# Antibody substitutions against a PemK/MazF family toxin

The target is a type II toxin-antitoxin system PemK/MazF family toxin: MKGDIVFVRFPYTDMTNAKPRPALVLHEEKDEVVLAYISSRVPIVPTKTDVLVLRSDSFFEATGLKRDSVIKLSVLATLKKWFIEGLFGEADGTLRHEINTKLALCYRL

The starting antibody Fv, numbered sequentially along each chain, is: VH: EVQLVQSGAEVKKPGSSVKVSCKASGYDITSSKMHWVRQAPGQGLEWIGEIYARYDDIKYNQKFKDRATLTVDKSTSTAYMELSSLRSEDTAVYYCARGANPETDHVMAVWGQGTLVTVSS VL: DIQMTQSPSSVSASVGDRVTITCKASQSVIIYLAWYQQKPGKSPKLLIYKTGNLYSGVPSRFSDSGSGTDFTLTISSLQPEDFATYFCQQDFSETQTFGGGTKVEIK

Here is the predicted structure of the unmutated complex.
Amino acid sequence: MKGDIVFVRFPYTDMTNAKPRPALVLHEEKDEVVLAYISSRVPIVPTKTDVLVLRSDSFFEATGLKRDSVIKLSVLATLKKWFIEGLFGEADGTLRHEINTKLALCYRL
Amino acid sequence: EVQLVQSGAEVKKPGSSVKVSCKASGYDITSSKMHWVRQAPGQGLEWIGEIYARYDDIKYNQKFKDRATLTVDKSTSTAYMELSSLRSEDTAVYYCARGANPETDHVMAVWGQGTLVTVSS
Amino acid sequence: DIQMTQSPSSVSASVGDRVTITCKASQSVIIYLAWYQQKPGKSPKLLIYKTGNLYSGVPSRFSDSGSGTDFTLTISSLQPEDFATYFCQQDFSETQTFGGGTKVEIK
Repeated sequence: MKGDIVFVRFPYTDMTNAKPRPALVLHEEKDEVVLAYISSRVPIVPTKTDVLVLRSDSFFEATGLKRDSVIKLSVLATLKKWFIEGLFGEADGTLRHEINTKLALCYRL
Repeated sequence: EVQLVQSGAEVKKPGSSVKVSCKASGYDITSSKMHWVRQAPGQGLEWIGEIYARYDDIKYNQKFKDRATLTVDKSTSTAYMELSSLRSEDTAVYYCARGANPETDHVMAVWGQGTLVTVSS
Repeated sequence: DIQMTQSPSSVSASVGDRVTITCKASQSVIIYLAWYQQKPGKSPKLLIYKTGNLYSGVPSRFSDSGSGTDFTLTISSLQPEDFATYFCQQDFSETQTFGGGTKVEIK
């Protein structure tokens, strides 16, 4: 469902080092999902399309993430739903508001 | 505590259907994949399919695609596997199974106790 | 479908022995291979997933190795509770498949 934080197997990477990673579900089709990458490498200077998810944030617990993280809204993938390996949690209303604001910055023409 | 408790043994005639239930407790049944696996007497394990109710994503082994139906009733926290047009070679123990955490949903960490289905004339 | 071939079909061993079981895939499954233990009349138990990941509560005498098509499960020092049938399973493809099993018996 949109707003889910999921654990995903990414088929496009070097398969000798294919490790599942957390991702945000942005859009759901019948057989596919559109995902934004999540990284635990939190930048010192976030870009305008980075959304920080820190252990100090009130919305952190709902995500199910275990570490300070960054949602990279400029880094998307479309994958079959099958590649979802499990559900961590979800973005709450506060986090969704910030995500939606920054999505507009990324993709407005 | 995560548990999967299956319905009791069944004896069926060829050509009929069977519906095996798997009641999940200790977690939200929709939040992980539920797998179904069978084992004929003295034989190995055979994957029937999986259902991920949160995403309405169902996959079947092609061998069973036309005869098997996987469903989840969220209100009773129960998964079902229905197998139609039964034959004697469908005699097996039928298992439900799930992952234990987000890293194990494609594998089967928690198993039900099994349901023996016997198909005989 | 990806065919999984286990060998041997059975092995006789003594407590304390090192036991190695082989699993071969008909095409590459990369590292997406799991191992299960099953005792008579019981449900299977997950031992190892995604090659190299020991499931919680599984003794450290169990290990595996491999990638691509050739995989092994090793029991470093066989214990009385380890006499069982062992199955490999690939989860690389949408249609998951199991090996035929290897029965580990008392010599």

All structures and binding effects described here come from computational prediction, not laboratory measurement.

## Round 1: heavy-chain E103S

Problem: Heavy-chain E103, in CDR-H3, rests against target F7. Compared with the starting design, does E103S improve binding?

Solution: No, predicted binding declines sharply, so the starting design remains the current lead. The variant has no reliable modelled pose. Serine may be too short to reach F7, though the lost charge could also matter.

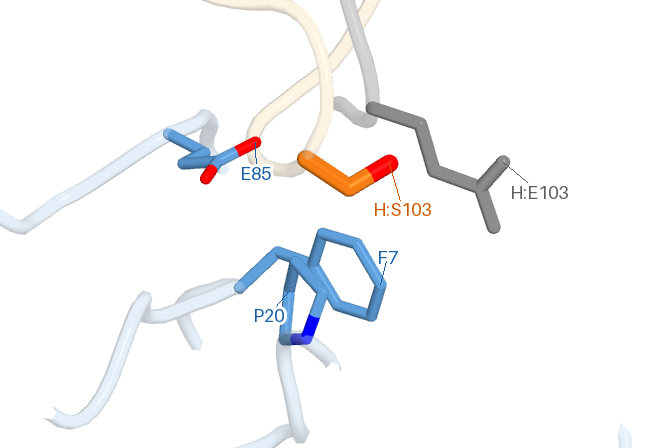
Heavy-chain E103S near target F7, P20 and E85, with the old side chain gray, the new one orange and target residues blue. Each close-up shows one of several predicted models, with close polar atoms joined by dashes; the description keeps to bonds found in a majority of the models.

## Round 2: heavy-chain Y55G

Problem: Heavy-chain Y55, in CDR-H2, nestles among target M1, E28, V33, K81 and I84, and hydrogen-bonds with M1, D4 and K81. The claim is that Y55G binds better than the current lead. Agree or disagree?

Solution: Disagree; it is predicted to bind far worse and is dropped. No convincing complex emerges. Glycine has neither ring nor hydroxyl, so it probably leaves this broad patch unfilled.

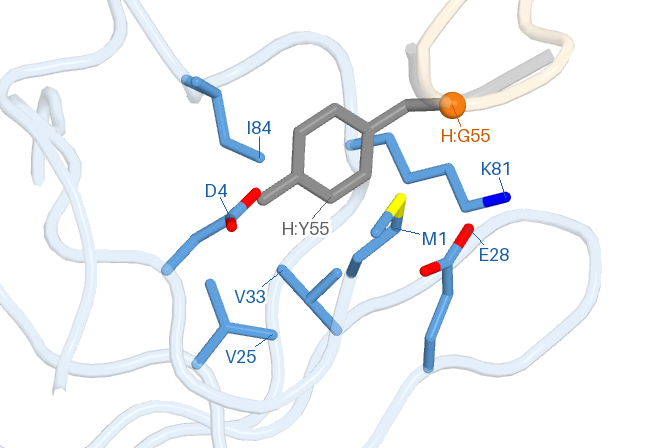
Heavy-chain Y55G among target M1, D4, E28, V33, K81 and I84.

## Round 3: light-chain S93R

Problem: Light-chain S93, in CDR-L3, only grazes target W82. Should I worry that S93R might wreck binding?

Solution: Yes, binding is predicted to worsen greatly, and serine stays. The arginine cannot be placed with confidence. So little contact is at stake that the likelier cause is added bulk or positive charge.

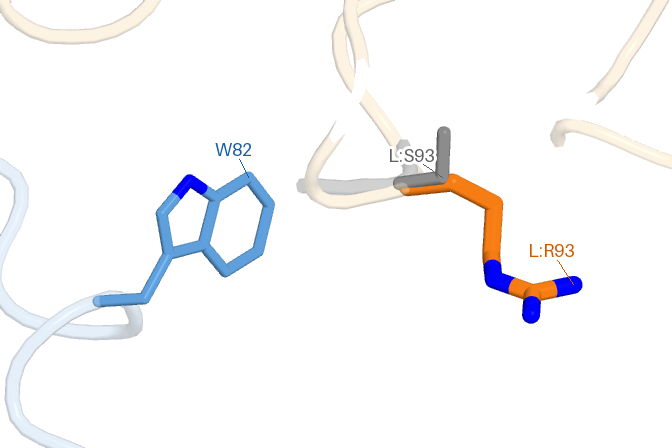
Light-chain S93R beside target W82.

## Round 4: heavy-chain R54T

Problem: Heavy-chain R54, in CDR-H2, lies against target M1 and L87 and forms a salt bridge with D4. Does R54T reduce affinity?

Solution: Yes, computed affinity falls steeply, and the current lead stands. The binding geometry becomes uncertain. Short, neutral threonine cannot form the salt bridge and probably misses the hydrophobic neighbors too.

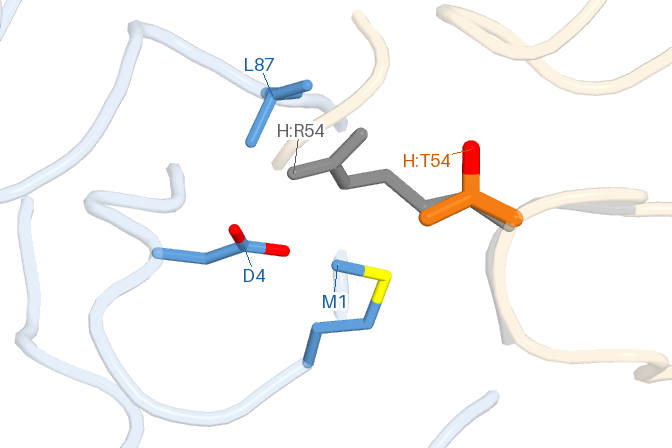
Heavy-chain R54T with target M1, D4 and L87.

## Round 5: heavy-chain D105R

Problem: Heavy-chain D105, in CDR-H3, sits against target E85, and their backbones share a hydrogen bond. Does D105R improve on the current lead?

Solution: No, modelled binding declines severely, so aspartate is kept. No dependable pose results. Although arginine might seem a natural partner for E85, its length may disturb the close backbone pairing.

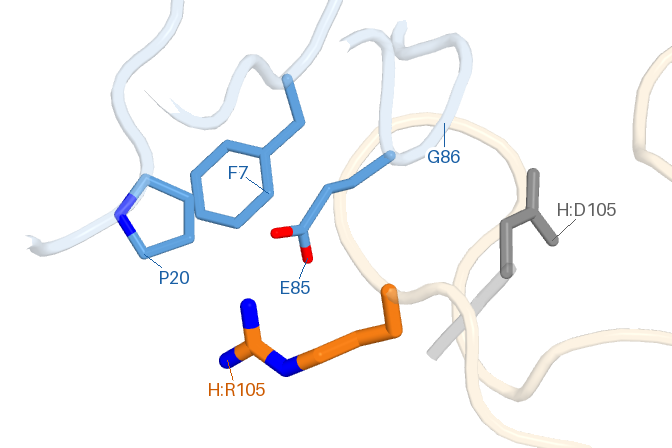
Heavy-chain D105R near target F7, P20, E85 and G86.

## Round 6: heavy-chain S31R

Problem: Heavy-chain S31, in CDR-H1, makes only faint contact with target L87. Suppose someone says S31R makes a better binder. Do you agree?

Solution: Agreed, it is predicted to bind better and becomes the current lead. Arginine lies along target L87 and forms a salt bridge with E90. Elsewhere, heavy-chain N101 gains a hydrogen bond to the target's L87 backbone, while heavy-chain K33 loses one to the W82 backbone. The gain plausibly comes from a side chain long enough to cover the leucine and deliver a positive charge to the glutamate.

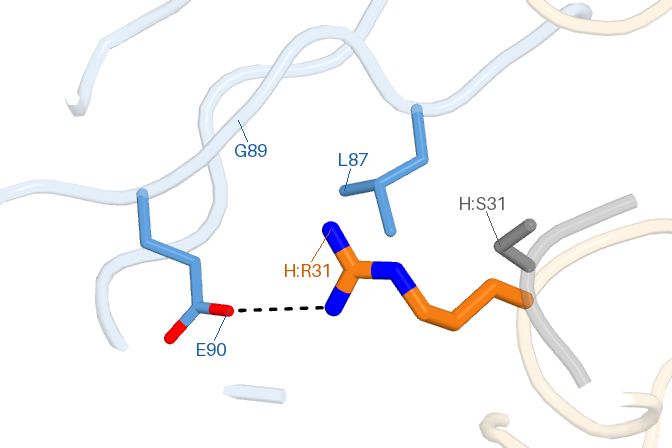
Heavy-chain S31R with target L87, G89 and E90.

## Round 7: light-chain I31Y

Problem: Light-chain I31, in CDR-L1, just brushes target A18. Is there reason to fear that I31Y spoils binding?

Solution: No, it is expected to enhance binding, and it joins heavy-chain S31R in the current lead. Tyrosine presses against target A18 and hydrogen-bonds to its backbone, and heavy-chain K33 recovers its bond to target W82. Greater reach and a hydroxyl likely suit the available backbone of this target loop.

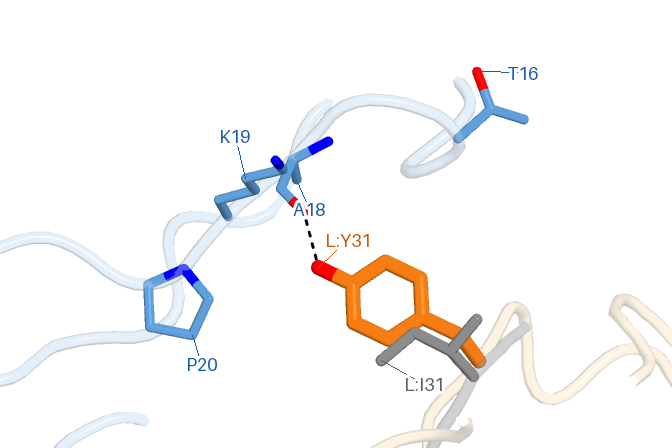
Light-chain I31Y beside target T16, A18, K19 and P20.

## Round 8: heavy-chain D57I

Problem: Heavy-chain D57, in CDR-H2, leans on target K81. Does D57I lower affinity?

Solution: Yes, predicted affinity decreases, and the substitution is set aside. Isoleucine still meets K81, and heavy-chain P102 and E103 gain packing. However, heavy-chain Y52 and Y55 lose their packing against target I84 and M1 respectively, and heavy-chain N101 loses its bond to target L87. Removing a negative charge beside the lysine may shift CDR-H2 unfavorably.

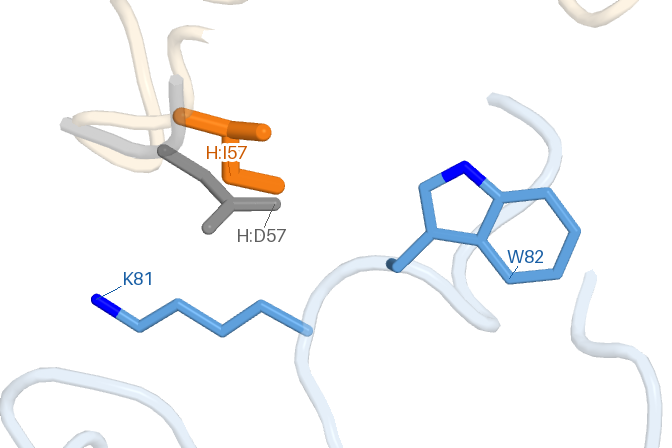
Heavy-chain D57I next to target K81 and W82.

## Round 9: light-chain Y32D

Problem: Light-chain Y32, in CDR-L1, lies against target R9. Is binding stronger with Y32D than in the current lead?

Solution: No, predicted binding declines, so tyrosine stays. The aspartate forms a salt bridge with R9, but light-chain D91 loses both its salt bridge and its hydrogen bond to that residue. Target R9 also ends up near the like-charged light-chain K50. The new pairing appears to displace a better arrangement.

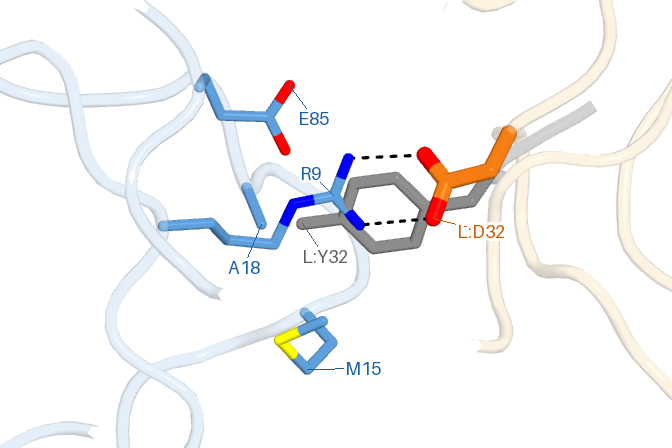
Light-chain Y32D with target R9, M15, A18 and E85.

## Round 10: heavy-chain R54E

Problem: Heavy-chain R54 now forms salt bridges with both target D4 and E90 while touching M1 and L87. The claim is that R54E binds better. Agree or disagree?

Solution: Disagree; computed binding is far worse, and the current lead is unchanged. No trustworthy pose is found. Glutamate would face two acidic residues, presumably turning attraction into repulsion.

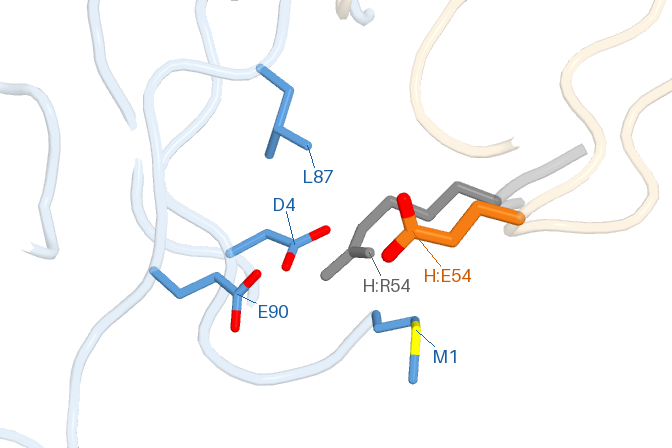
Heavy-chain R54E near target M1, D4, L87 and E90.

## Round 11: heavy-chain R31Y

Problem: Heavy-chain R31 covers target L87 and pairs with E90. Should I be concerned that R31Y might ruin binding?

Solution: Yes, binding is predicted to suffer badly, so arginine remains. The new contacts are uncertain. Tyrosine could in principle cover a leucine, but it cannot supply the salt bridge, and its rigid ring may fit poorly.

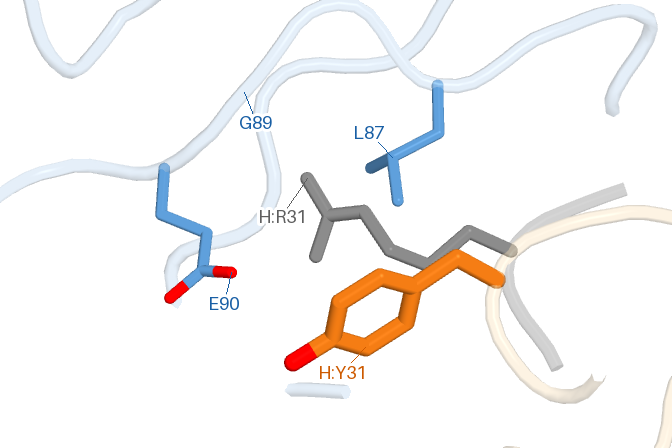
Heavy-chain R31Y beside target L87, G89 and E90.

## Round 12: heavy-chain Y52V

Problem: Heavy-chain Y52, in CDR-H2, rests on target I84. Does Y52V weaken affinity?

Solution: Yes, modelled affinity drops a long way, and the variant is discarded. Its placement on the target is unreliable. Valine is hydrophobic, but probably too short to replace the ring against I84.

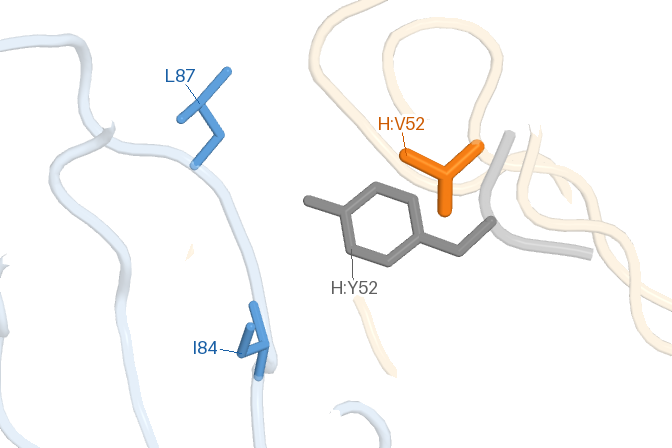
Heavy-chain Y52V with target I84 and L87.

## Round 13: heavy-chain R54F

Problem: Heavy-chain R54 touches hydrophobic M1 and L87 on the target as well as acidic D4 and E90. Does R54F improve binding over the current lead?

Solution: No, predicted binding declines drastically, and arginine is retained. The complex cannot be modelled with confidence. Phenylalanine offers hydrophobic surface, but like threonine and glutamate it lacks the positive charge this site seems to need.

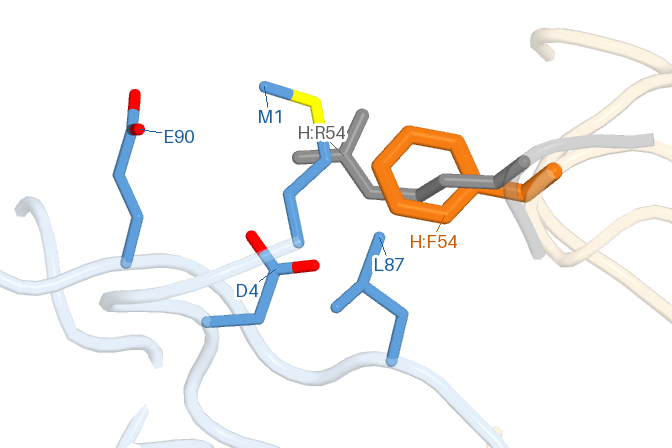
Heavy-chain R54F among target M1, D4, L87 and E90.

## Round 14: heavy-chain T104S

Problem: Heavy-chain T104, in CDR-H3, hydrogen-bonds to target E85. Would you agree that T104S makes a better binder?

Solution: Yes, it is predicted to bind better and is carried into the current lead. Serine bonds with E85 backbone to backbone, and heavy-chain E103 regains packing against target F7, which has lapsed since the start. Shedding threonine's methyl group may let the loop settle more comfortably along the target strand.

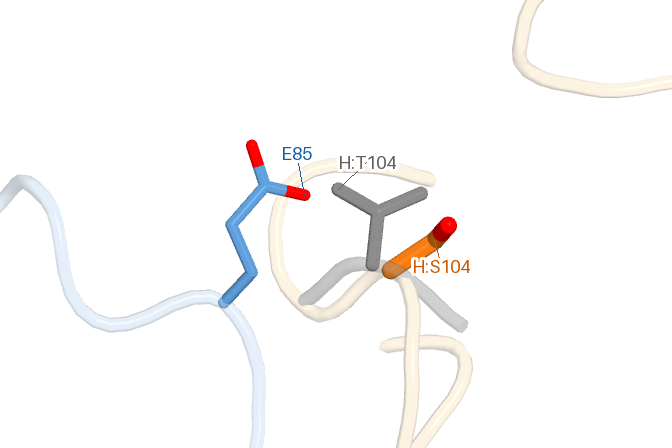
Heavy-chain T104S beside target E85.

## Round 15: heavy-chain R31Y

Problem: With heavy-chain S104 in place, heavy-chain R31 still contacts target L87 and pairs with E90. Should R31Y worry me in this setting?

Solution: Yes, binding is again predicted to worsen greatly, and the current lead holds. Once more there is no credible pose. The change in CDR-H3 apparently does not make up for trading a flexible, charged side chain for a neutral ring.

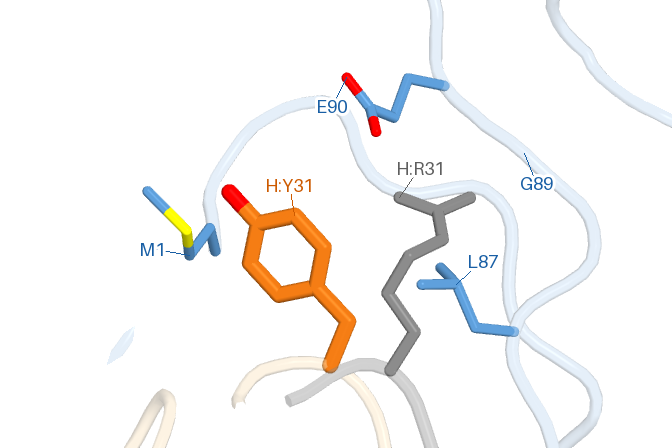
Heavy-chain R31Y near target M1, L87, G89 and E90.

## Round 16: heavy-chain R54W

Problem: Heavy-chain R54 still bridges target D4 and E90 and lies over M1 and L87. Does R54W reduce affinity?

Solution: Yes, computed affinity decreases sharply, so tryptophan is not adopted. No well-defined binding mode appears. Small, acidic and aromatic replacements all fare poorly, which suggests that arginine's combination of charge and reach is what counts.

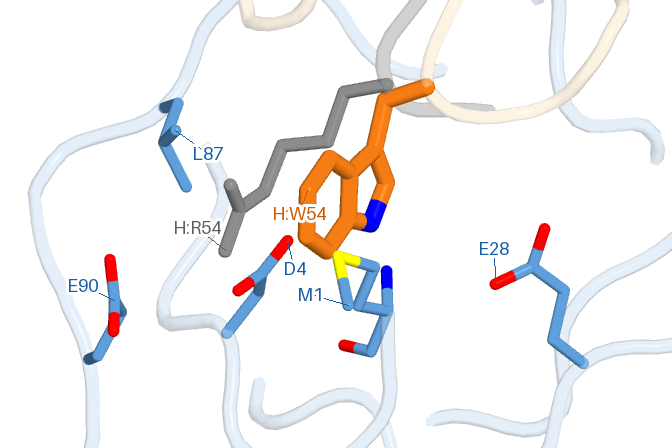
Heavy-chain R54W with target M1, D4, E28, L87 and E90.

## Round 17: heavy-chain H106V

Problem: Heavy-chain H106, in CDR-H3, fits against target W82 and E85 and hydrogen-bonds to the W82 backbone. Compared with the current lead, does H106V bind better?

Solution: No, predicted binding is much weaker, and histidine stays. The variant's pose is too doubtful to interpret. Valine's side chain cannot hydrogen-bond, and its branched shape is probably a poor substitute for a flat ring.

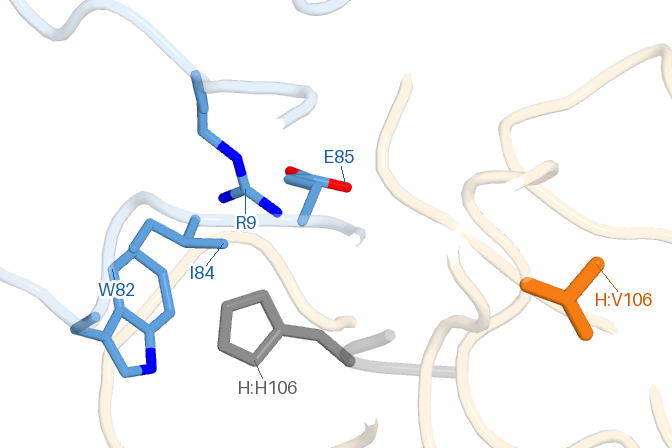
Heavy-chain H106V near target R9, W82, I84 and E85.

## Round 18: light-chain F92I

Problem: Light-chain F92, in CDR-L3, hydrogen-bonds through its backbone to target R9. The claim is that F92I outperforms the current lead. Agree or disagree?

Solution: Disagree; predicted binding is about equal, and phenylalanine is kept. Isoleucine only skims target R9 and W82, without the hydrogen bond. Neither that bond nor the aromatic ring seems decisive here.

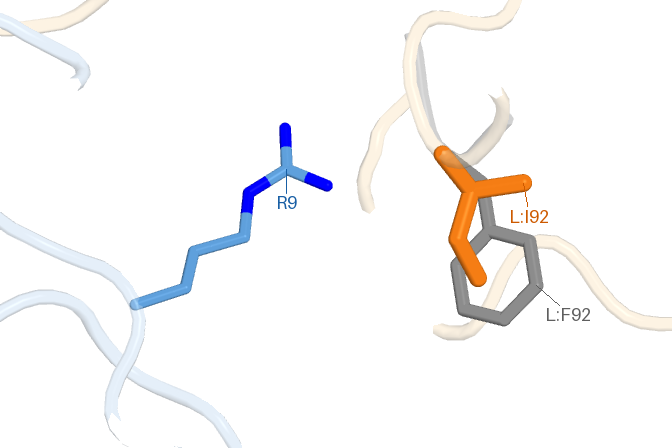
Light-chain F92I beside target R9.

## The overall best design

The best design combines heavy-chain S31R + heavy-chain T104S + light-chain I31Y. It is predicted to bind far better than the starting design, and its interface is modelled with confidence.

Its sequence is: VH: EVQLVQSGAEVKKPGSSVKVSCKASGYDITRSKMHWVRQAPGQGLEWIGEIYARYDDIKYNQKFKDRATLTVDKSTSTAYMELSSLRSEDTAVYYCARGANPESDHVMAVWGQGTLVTVSS VL: DIQMTQSPSSVSASVGDRVTITCKASQSVIYYLAWYQQKPGKSPKLLIYKTGNLYSGVPSRFSDSGSGTDFTLTISSLQPEDFATYFCQQDFSETQTFGGGTKVEIK

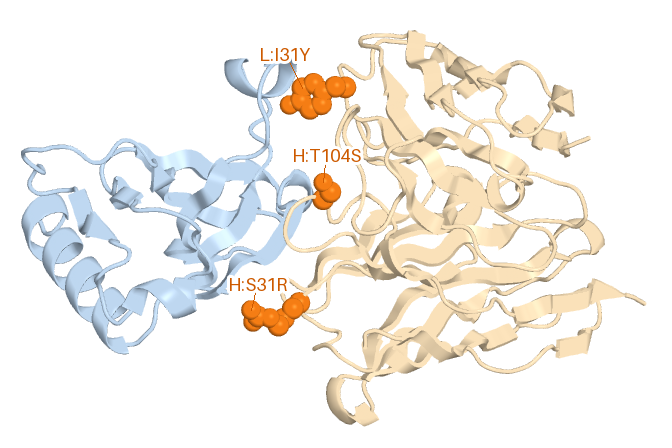
The whole final complex, with the target pale blue, the binder pale orange and the side chains that differ from the start as orange spheres.

## What does this target want from a binder?

The predictions favor arginine at heavy-chain positions 31 and 54, where long, positive side chains cover target L87 and reach E90, with heavy-chain R54 also pairing with target D4. Nearby they favor tyrosine at heavy-chain 52 and 55, against target I84 and the patch around M1 and K81, and aspartate over isoleucine at heavy-chain 57.

Along the target strand containing E85, the preferred CDR-H3 pairs backbone to backbone through heavy-chain S104 and D105. On either side, heavy-chain E103 reaches target F7, and heavy-chain H106 offers a polar ring to target W82.

On the light chain, the predictions favor tyrosine at 31, which in the final design bonds to the backbone of target A18 and K19. They also favor tyrosine at 32, leaving target R9 paired with light-chain D91. Light-chain 92 accepts phenylalanine or isoleucine.

The modelled results argue against replacing either key arginine with an aromatic ring, shrinking the contact tyrosines, or putting arginine at heavy-chain 105 or light-chain 93. They also caution against adding a salt bridge that costs an existing one.